Reshaping a minibinder against starch synthase

The starting design was an 82-residue minibinder that lay along two strands of its target, a starch synthase from Pseudomonadota (possibly a single domain of it), pairing a strand of its own with each. All structures here were computed, and every verdict on binding came from a prediction of interface quality, not a measurement.

Target sequence: MGIYLIDAPHLYDRPGSPYHDTNQHAYPDNVLRFALLGWVGSEMASGLDPFWRPDVVHAHDWHAGLTPAYLAARGRPAKSVFTVHNLAYQGMFYSWHMNDIELPWSFYNMHGLEFNGQISFLKAGLYYADHITR

Starting binder: FRLHRIDDFDEEDEEELAEKMRRIYEESGNGDPSFRFSDEELRELAEFVRRILEDDGDDGRKALEVLPSQFEGFRLIMLYAF

The binder's first strand made backbone hydrogen bonds with target Ile3, Leu5 and Asp7, while binder Phe1 rested on a hydrophobic patch around target Leu36, Trp39 and Val40. Its second strand paired with target Val56, His58 and His60, setting binder Leu64 against target Met44 and Trp52, and binder Val66 against target Leu37 and Ala64. Each step made several replacements in the running best binder and was judged against it.

Step 1 combined Phe9→Lys, Leu64→Ala, Val66→Ala and Phe74→Asp, and the result was expected to be a far weaker binder. It could not be placed reliably on the target. The phenylalanines had covered target Met1, Ile3 and Leu5, so making them charged while trimming the second strand probably removed too much hydrophobic surface with nothing to compensate.

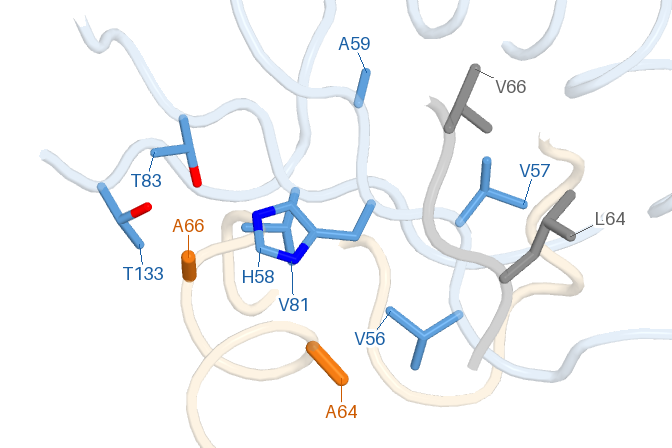
Leu64→Ala and Val66→Ala overlaid on the earlier pose near target Val56 and His58, with old side chains gray, new ones orange and target residues blue. Only one of the repeated predictions is pictured each time, with dashes for its possible hydrogen bonds; the text counts only contacts that most of the models share.

Step 2 tried Arg2→Asn, Asp7→Leu and Leu64→Asp, giving what was expected to be a weaker binder. No dependable pose emerged. Burying a carboxylate where leucine had met target Met44 and Trp52 would be costly, though the other replacements may have contributed.

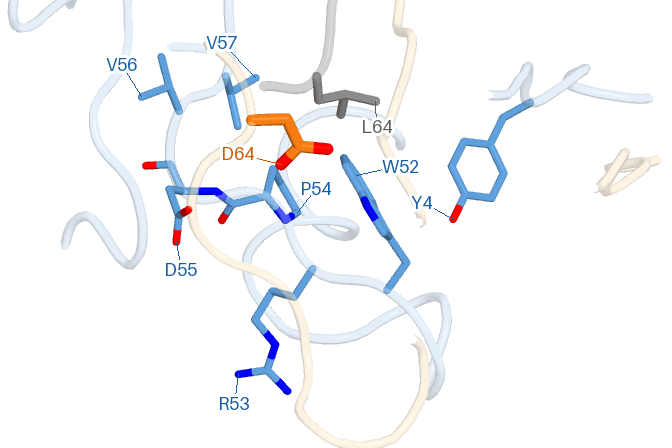
Leu64→Asp overlaid on the earlier pose near target Trp52, Pro54 and Val56.

With Arg5→Glu, Phe9→Leu and Lys62→Gln, step 3 was also expected to yield a weaker binder. Its placement was uncertain. Binder Arg5 had formed a salt bridge with target Asp49, which glutamate could repel, and binder Lys62 had lain against target Trp52 and Asp55, where its positive charge may have helped.

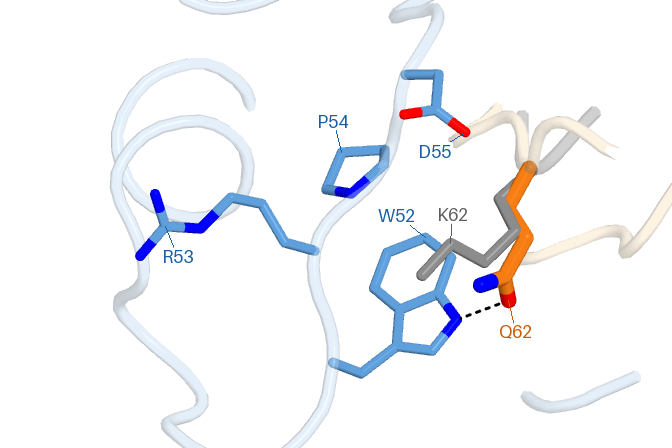
Lys62→Gln beside target Trp52, Arg53 and Asp55.

Step 4 introduced Glu72→Leu, Leu76→Glu, Ile77→Gln and Ala81→Leu, and predicted binding stayed about the same. The new leucines found hydrophobic partners, target Phe34 and Leu37 for position 72 and target Ile3 for position 81. Binder Glu76 gained a backbone bond to target Ala8 but sat near the like charge of target Asp13. Gains and costs may have cancelled, and the start remained the running best.

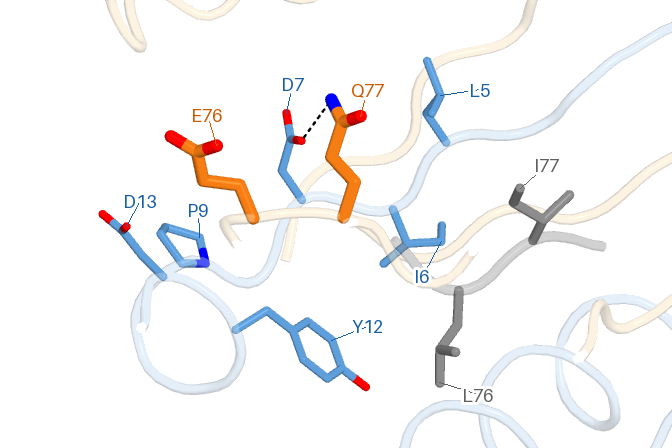
Leu76→Glu and Ile77→Gln near target Asp7, Pro9 and Asp13, with the old binder overlaid on the new pose.

Leu17→Pro, Glu65→His and Tyr80→Val made up step 5, expected to be a binder of similar strength. Binder positions 17 and 80 both let go of target Ile3, while binder His65 still lay against target His58 and hydrogen-bonded to target His60. The lost contacts seemed dispensable here, but the replacements were not kept.

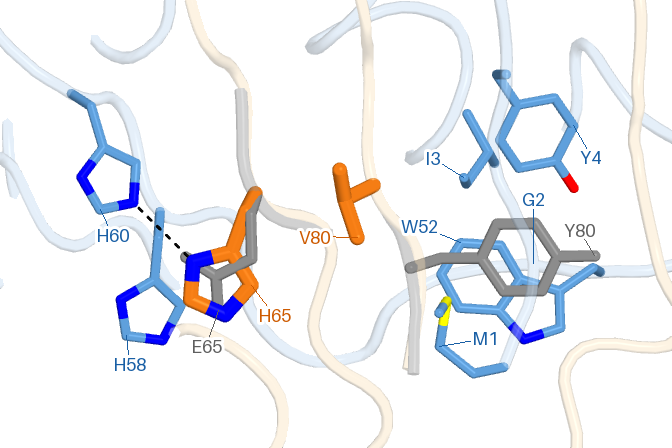
Glu65→His and Tyr80→Val with target Ile3, His58 and His60.

Step 6 brought His4→Tyr, Leu53→Phe, Glu65→Asp and Ile77→Pro, and this variant was expected to be a stronger binder. Where isoleucine had only grazed the target, binder Pro77 made a backbone bond with target Ile6 and nestled against it and target Tyr12. Proline's ring restricts the backbone and may have held the loop ready to pair. The larger rings of binder Tyr4 and Phe53 added packing with target Leu5 and Ile3, respectively, while the shorter Asp65 gave up its hydrogen bonds to the target histidines. All four replacements entered the running best, with their separate contributions unresolved.

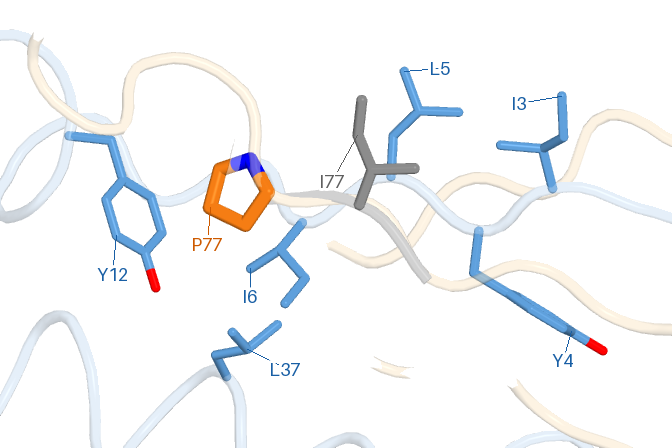
Ile77→Pro beside target Ile6, Tyr12 and Leu37.

In step 7, Arg2→Glu and Pro77→Trp produced what was expected to be a far weaker binder. The complex had no trustworthy arrangement. Binder Arg2 had paired through its backbone with target Asp7, so glutamate could have brought like charges together, and tryptophan may have been too bulky for proline's place.

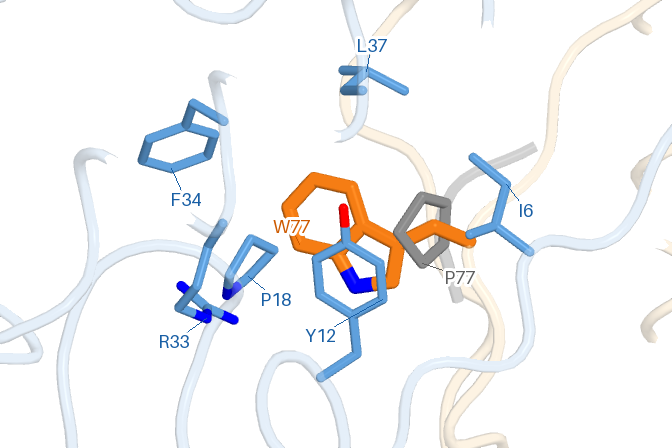
Pro77→Trp among target Ile6, Tyr12, Phe34 and Leu37.

Step 8 tested Lys62→Asn, Pro77→Val and Ala81→Phe, and the prediction was a weaker binder. Binder Asn62 preserved most of lysine's contacts, but positions 77 and 81 lost their backbone bonds to target Ile6 and Gly2. Alanine had fitted closely against target Gly2, Tyr4 and Trp52, where a phenyl ring perhaps lacked room.

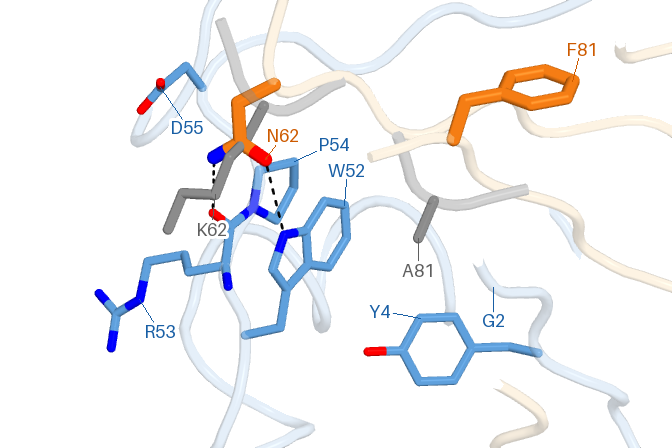
Lys62→Asn and Ala81→Phe with target Gly2, Tyr4, Trp52 and Asp55.

Step 9 paired Asn30→Met with Pro77→Val and was expected to give a much weaker binder. Here valine retained the backbone bond to target Ile6 and the contact with target Tyr12, although it no longer packed against that isoleucine, and binder Met30 reached target Asp7. These modest shifts did not explain so large a drop.

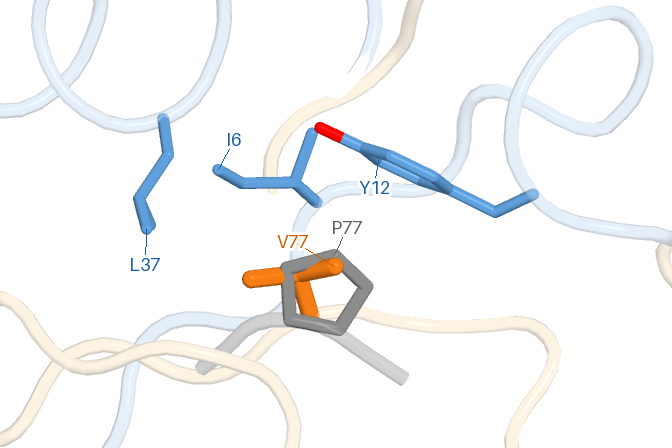
Pro77→Val beside target Ile6, Tyr12 and Leu37.

After Phe1→Tyr and Leu76→Ile in step 10, the design was expected to be a weaker binder. Tyrosine gained a hydrogen bond to target Glu43 but left target Ala8 and Trp39, and binder Ile76 lost leucine's contact with target Leu5. A new hydrogen bond competes with water, and this one may not have repaid the lost packing.

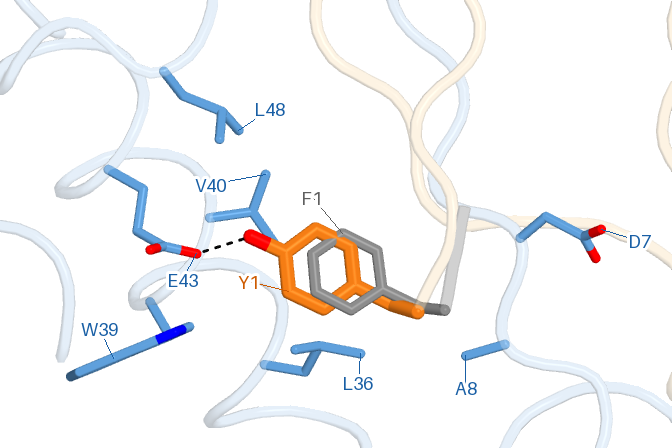
Phe1→Tyr near target Leu36, Trp39, Val40 and Glu43.

Step 11 made Arg5→Lys, Gly29→Ser and Phe74→Ile, again with a weaker binder expected. Lysine traded arginine's hydrogen bond to target Tyr4 for a salt bridge with target Asp49, and binder position 29 stayed off the interface. Binder Phe74 had been lying against target Tyr12 and Phe34, whereas isoleucine found no lasting partner, so lost aromatic packing was a plausible cost.

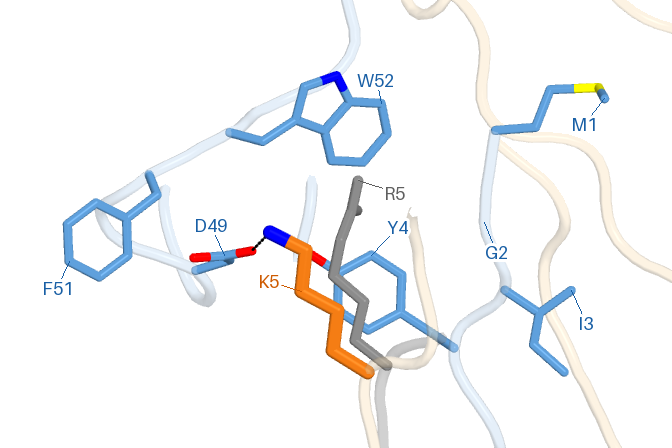
Arg5→Lys near target Tyr4, Asp49 and Trp52.

Ala63→Leu and Leu67→Ile followed in step 12, whose product was expected to be a weaker binder. The extra bulk at binder position 63 still only brushed the target. Binder Ile67 lost leucine's packing against target His60, as did binder Asp65, suggesting that even moving a side chain's branch point could disturb this strand's fit.

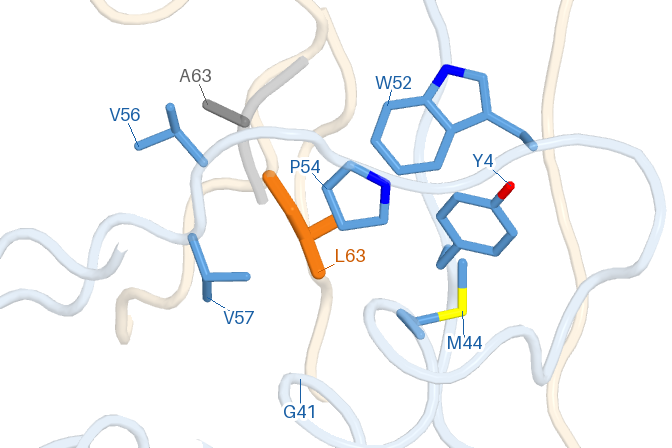
Ala63→Leu near target Trp52, Pro54 and Val56, with the old binder overlaid on the new pose.

Step 13 combined Arg5→Tyr, Leu64→Gly and Leu79→Ile, and a far weaker binder was expected. Its position could not be settled. Binder Leu64 had filled the space among target Tyr4, Met44 and Trp52, and binder Leu79 had covered target Ile6 and Val40. Emptying one site while reshaping the other, with no new anchor, may have undone the fit.

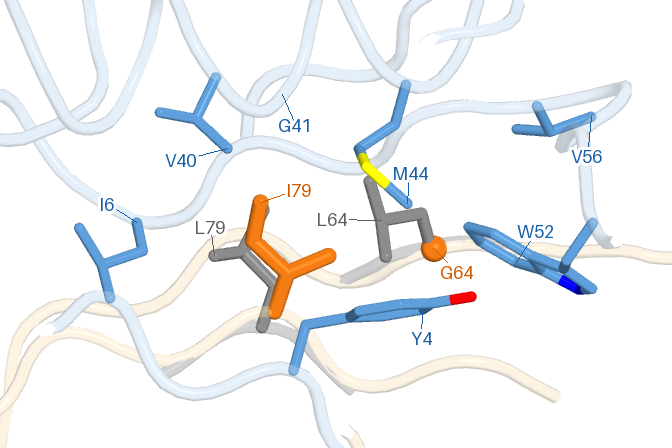
Leu64→Gly and Leu79→Ile among target Tyr4, Val40, Met44 and Trp52.

The step 14 variant, carrying Phe1→Gln, Arg5→Gly and Phe35→Met, was likewise expected to be a much weaker binder. Without a reliable pose, only the old contacts offered clues. Polar glutamine seemed a poor match for target Leu36, Trp39 and Val40, and glycine removed the side chain that had held target Tyr4.

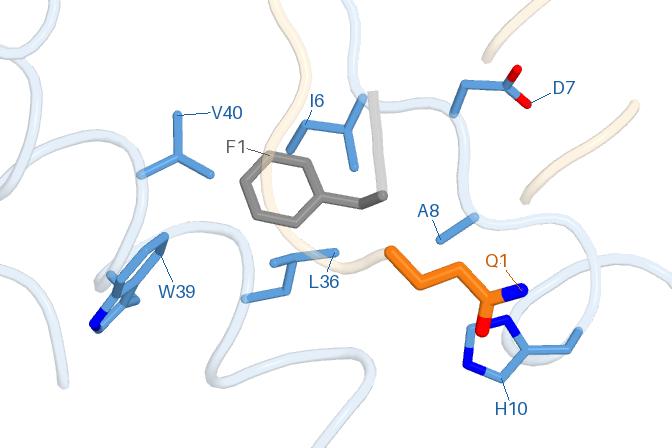
Phe1→Gln facing target Leu36, Trp39 and Val40.

Step 15 tried Phe1→Ile, Glu11→Asp, Phe35→Tyr and Phe74→Tyr, which were expected to make a weaker binder. Of phenylalanine's partners, binder Ile1 kept only target Leu36. Binder position 11 came away from target Met1, position 35 from target Asp13, and position 74 from target Tyr12 and Phe34. Individually conservative replacements had together thinned the interface.

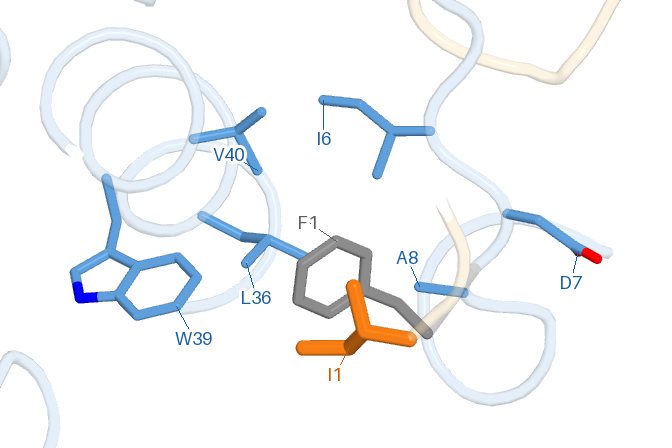
Phe1→Ile facing target Ala8, Leu36, Trp39 and Val40.

Step 16 joined Phe1→Met with Asp8→Gly, and the outcome was expected to be a stronger binder. Methionine settled against target Ile6, Leu36 and Val40, its flexible, unbranched chain perhaps adapting well to that patch. Binder Gly8 made a backbone bond with target Met1 that aspartate had lacked, possibly because glycine allows more backbone shapes. Both replacements passed into the running best.

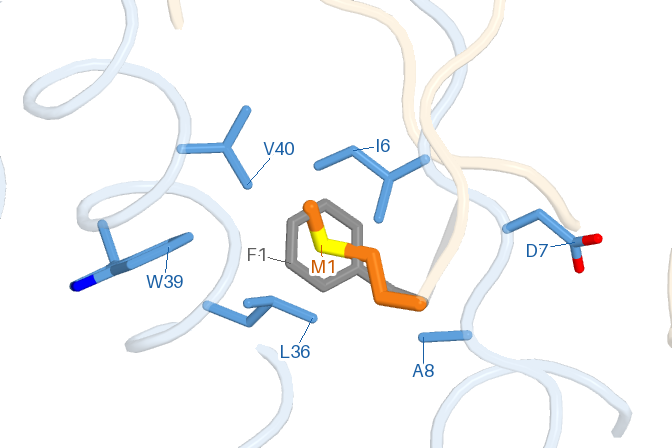
Phe1→Met facing target Ile6, Leu36 and Val40.

Met1→Leu, Arg5→Tyr, Arg75→Tyr and Tyr80→Trp formed step 17, expected to be a far weaker binder. No clear binding geometry was found. Binder Arg75 had made a salt bridge with target Asp13 and a hydrogen bond to the backbone of target Arg14. Tyrosine could not supply that charge, but the other replacements also altered contacting residues, leaving the cause open.

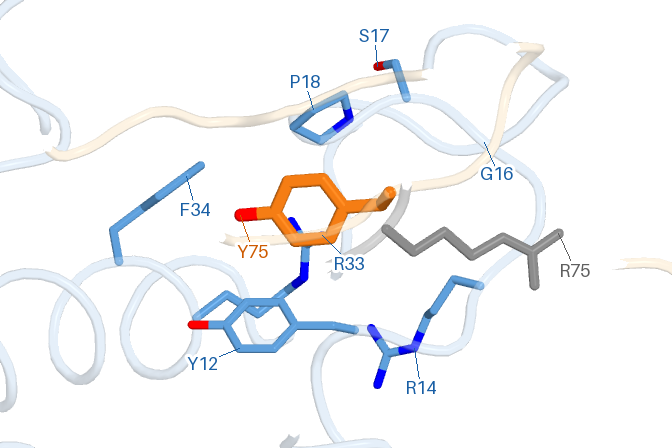
Arg75→Tyr overlaid on the earlier pose near target Tyr12, Arg14 and Pro18.

Step 18 introduced Met21→Leu, Leu64→Gly and Pro68→Val, giving what was expected to be a stronger binder. The binder's second strand shifted its pairing by two residues. Binder Val68 took over Val66's former role, bonding to the backbone of target His58 and His60 and packing against target Leu37 and Ala64. Binder Val66 moved to target Trp52 and Pro54, where Leu64 had been, and binder Gly64 paired with target Asp55. Binder Leu21 made no lasting contact. Unlike proline, valine has a backbone NH to donate and favors strands, which may explain why losing Leu64 was tolerated here but apparently not earlier. All three replacements were carried forward.

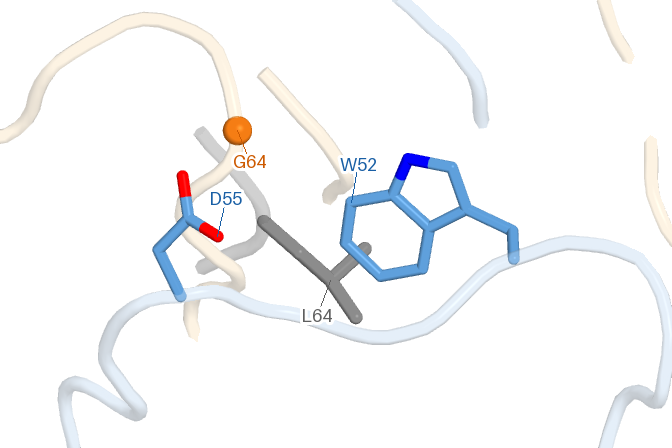
Leu64→Gly near target Trp52 and Asp55, with the old binder overlaid on the new pose.

In step 19, Phe53→Leu and Val66→Ser were expected to leave a far weaker binder. Leucine kept target Met1 but no longer reached target Gly2 and Ile3. Serine lost valine's packing against target Trp52, Pro54 and Val57, along with the backbone bonds to target Val56 and His58, suggesting that hydrophobic packing had helped hold the strands together.

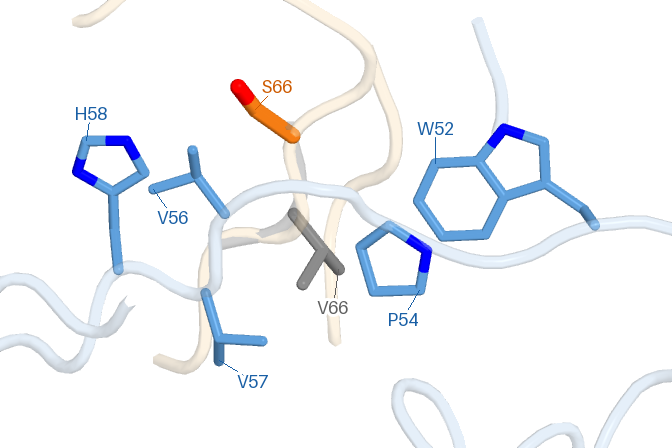
Val66→Ser beside target Trp52, Pro54, Val56 and His58.

The best design overall came from step 18 and was expected to be a far stronger binder than the start. It carried Phe1→Met, His4→Tyr, Asp8→Gly, Met21→Leu, Leu53→Phe, Leu64→Gly, Glu65→Asp, Pro68→Val and Ile77→Pro, and its interface was predicted with confidence.

Final binder: MRLYRIDGFDEEDEEELAEKLRRIYEESGNGDPSFRFSDEELRELAEFVRRIFEDDGDDGRKAGDVLVSQFEGFRLPMLYAF

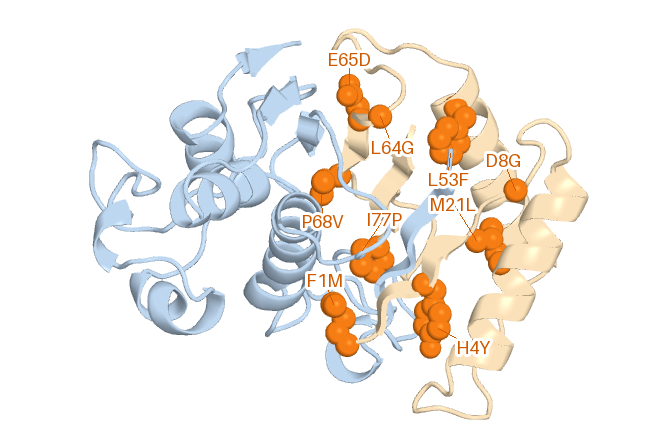
The whole final complex, with the target pale blue, the binder pale orange and side chains that differ from the start as orange spheres.

For this target, the predictions favored backbone pairing supported by well-fitted hydrophobic side chains. Binder positions 2, 4 and 6 and positions 77, 79 and 81 paired with the target stretch from Gly2 to Asp7, while binder positions 64, 66 and 68 paired along target Asp55 to His60. The preferred binder side chains were valines at 66 and 68 for the surfaces around target Trp52 and Leu37, methionine at 1 for target Leu36 and Val40, phenylalanine at 53 over the target's first residues, and proline at 77 beside target Tyr12. A small alanine at 81, leucines at 67 and 79, and arginine at 5 were retained throughout.

The predictions disfavored variants that put polar or charged residues on the hydrophobic anchors, added bulky rings at binder positions 77 or 81, replaced binder Arg5, or removed binder Leu64 without another side chain to take its place. Because the replacements always came in groups, these preferences were firmer for the combinations than for any single residue.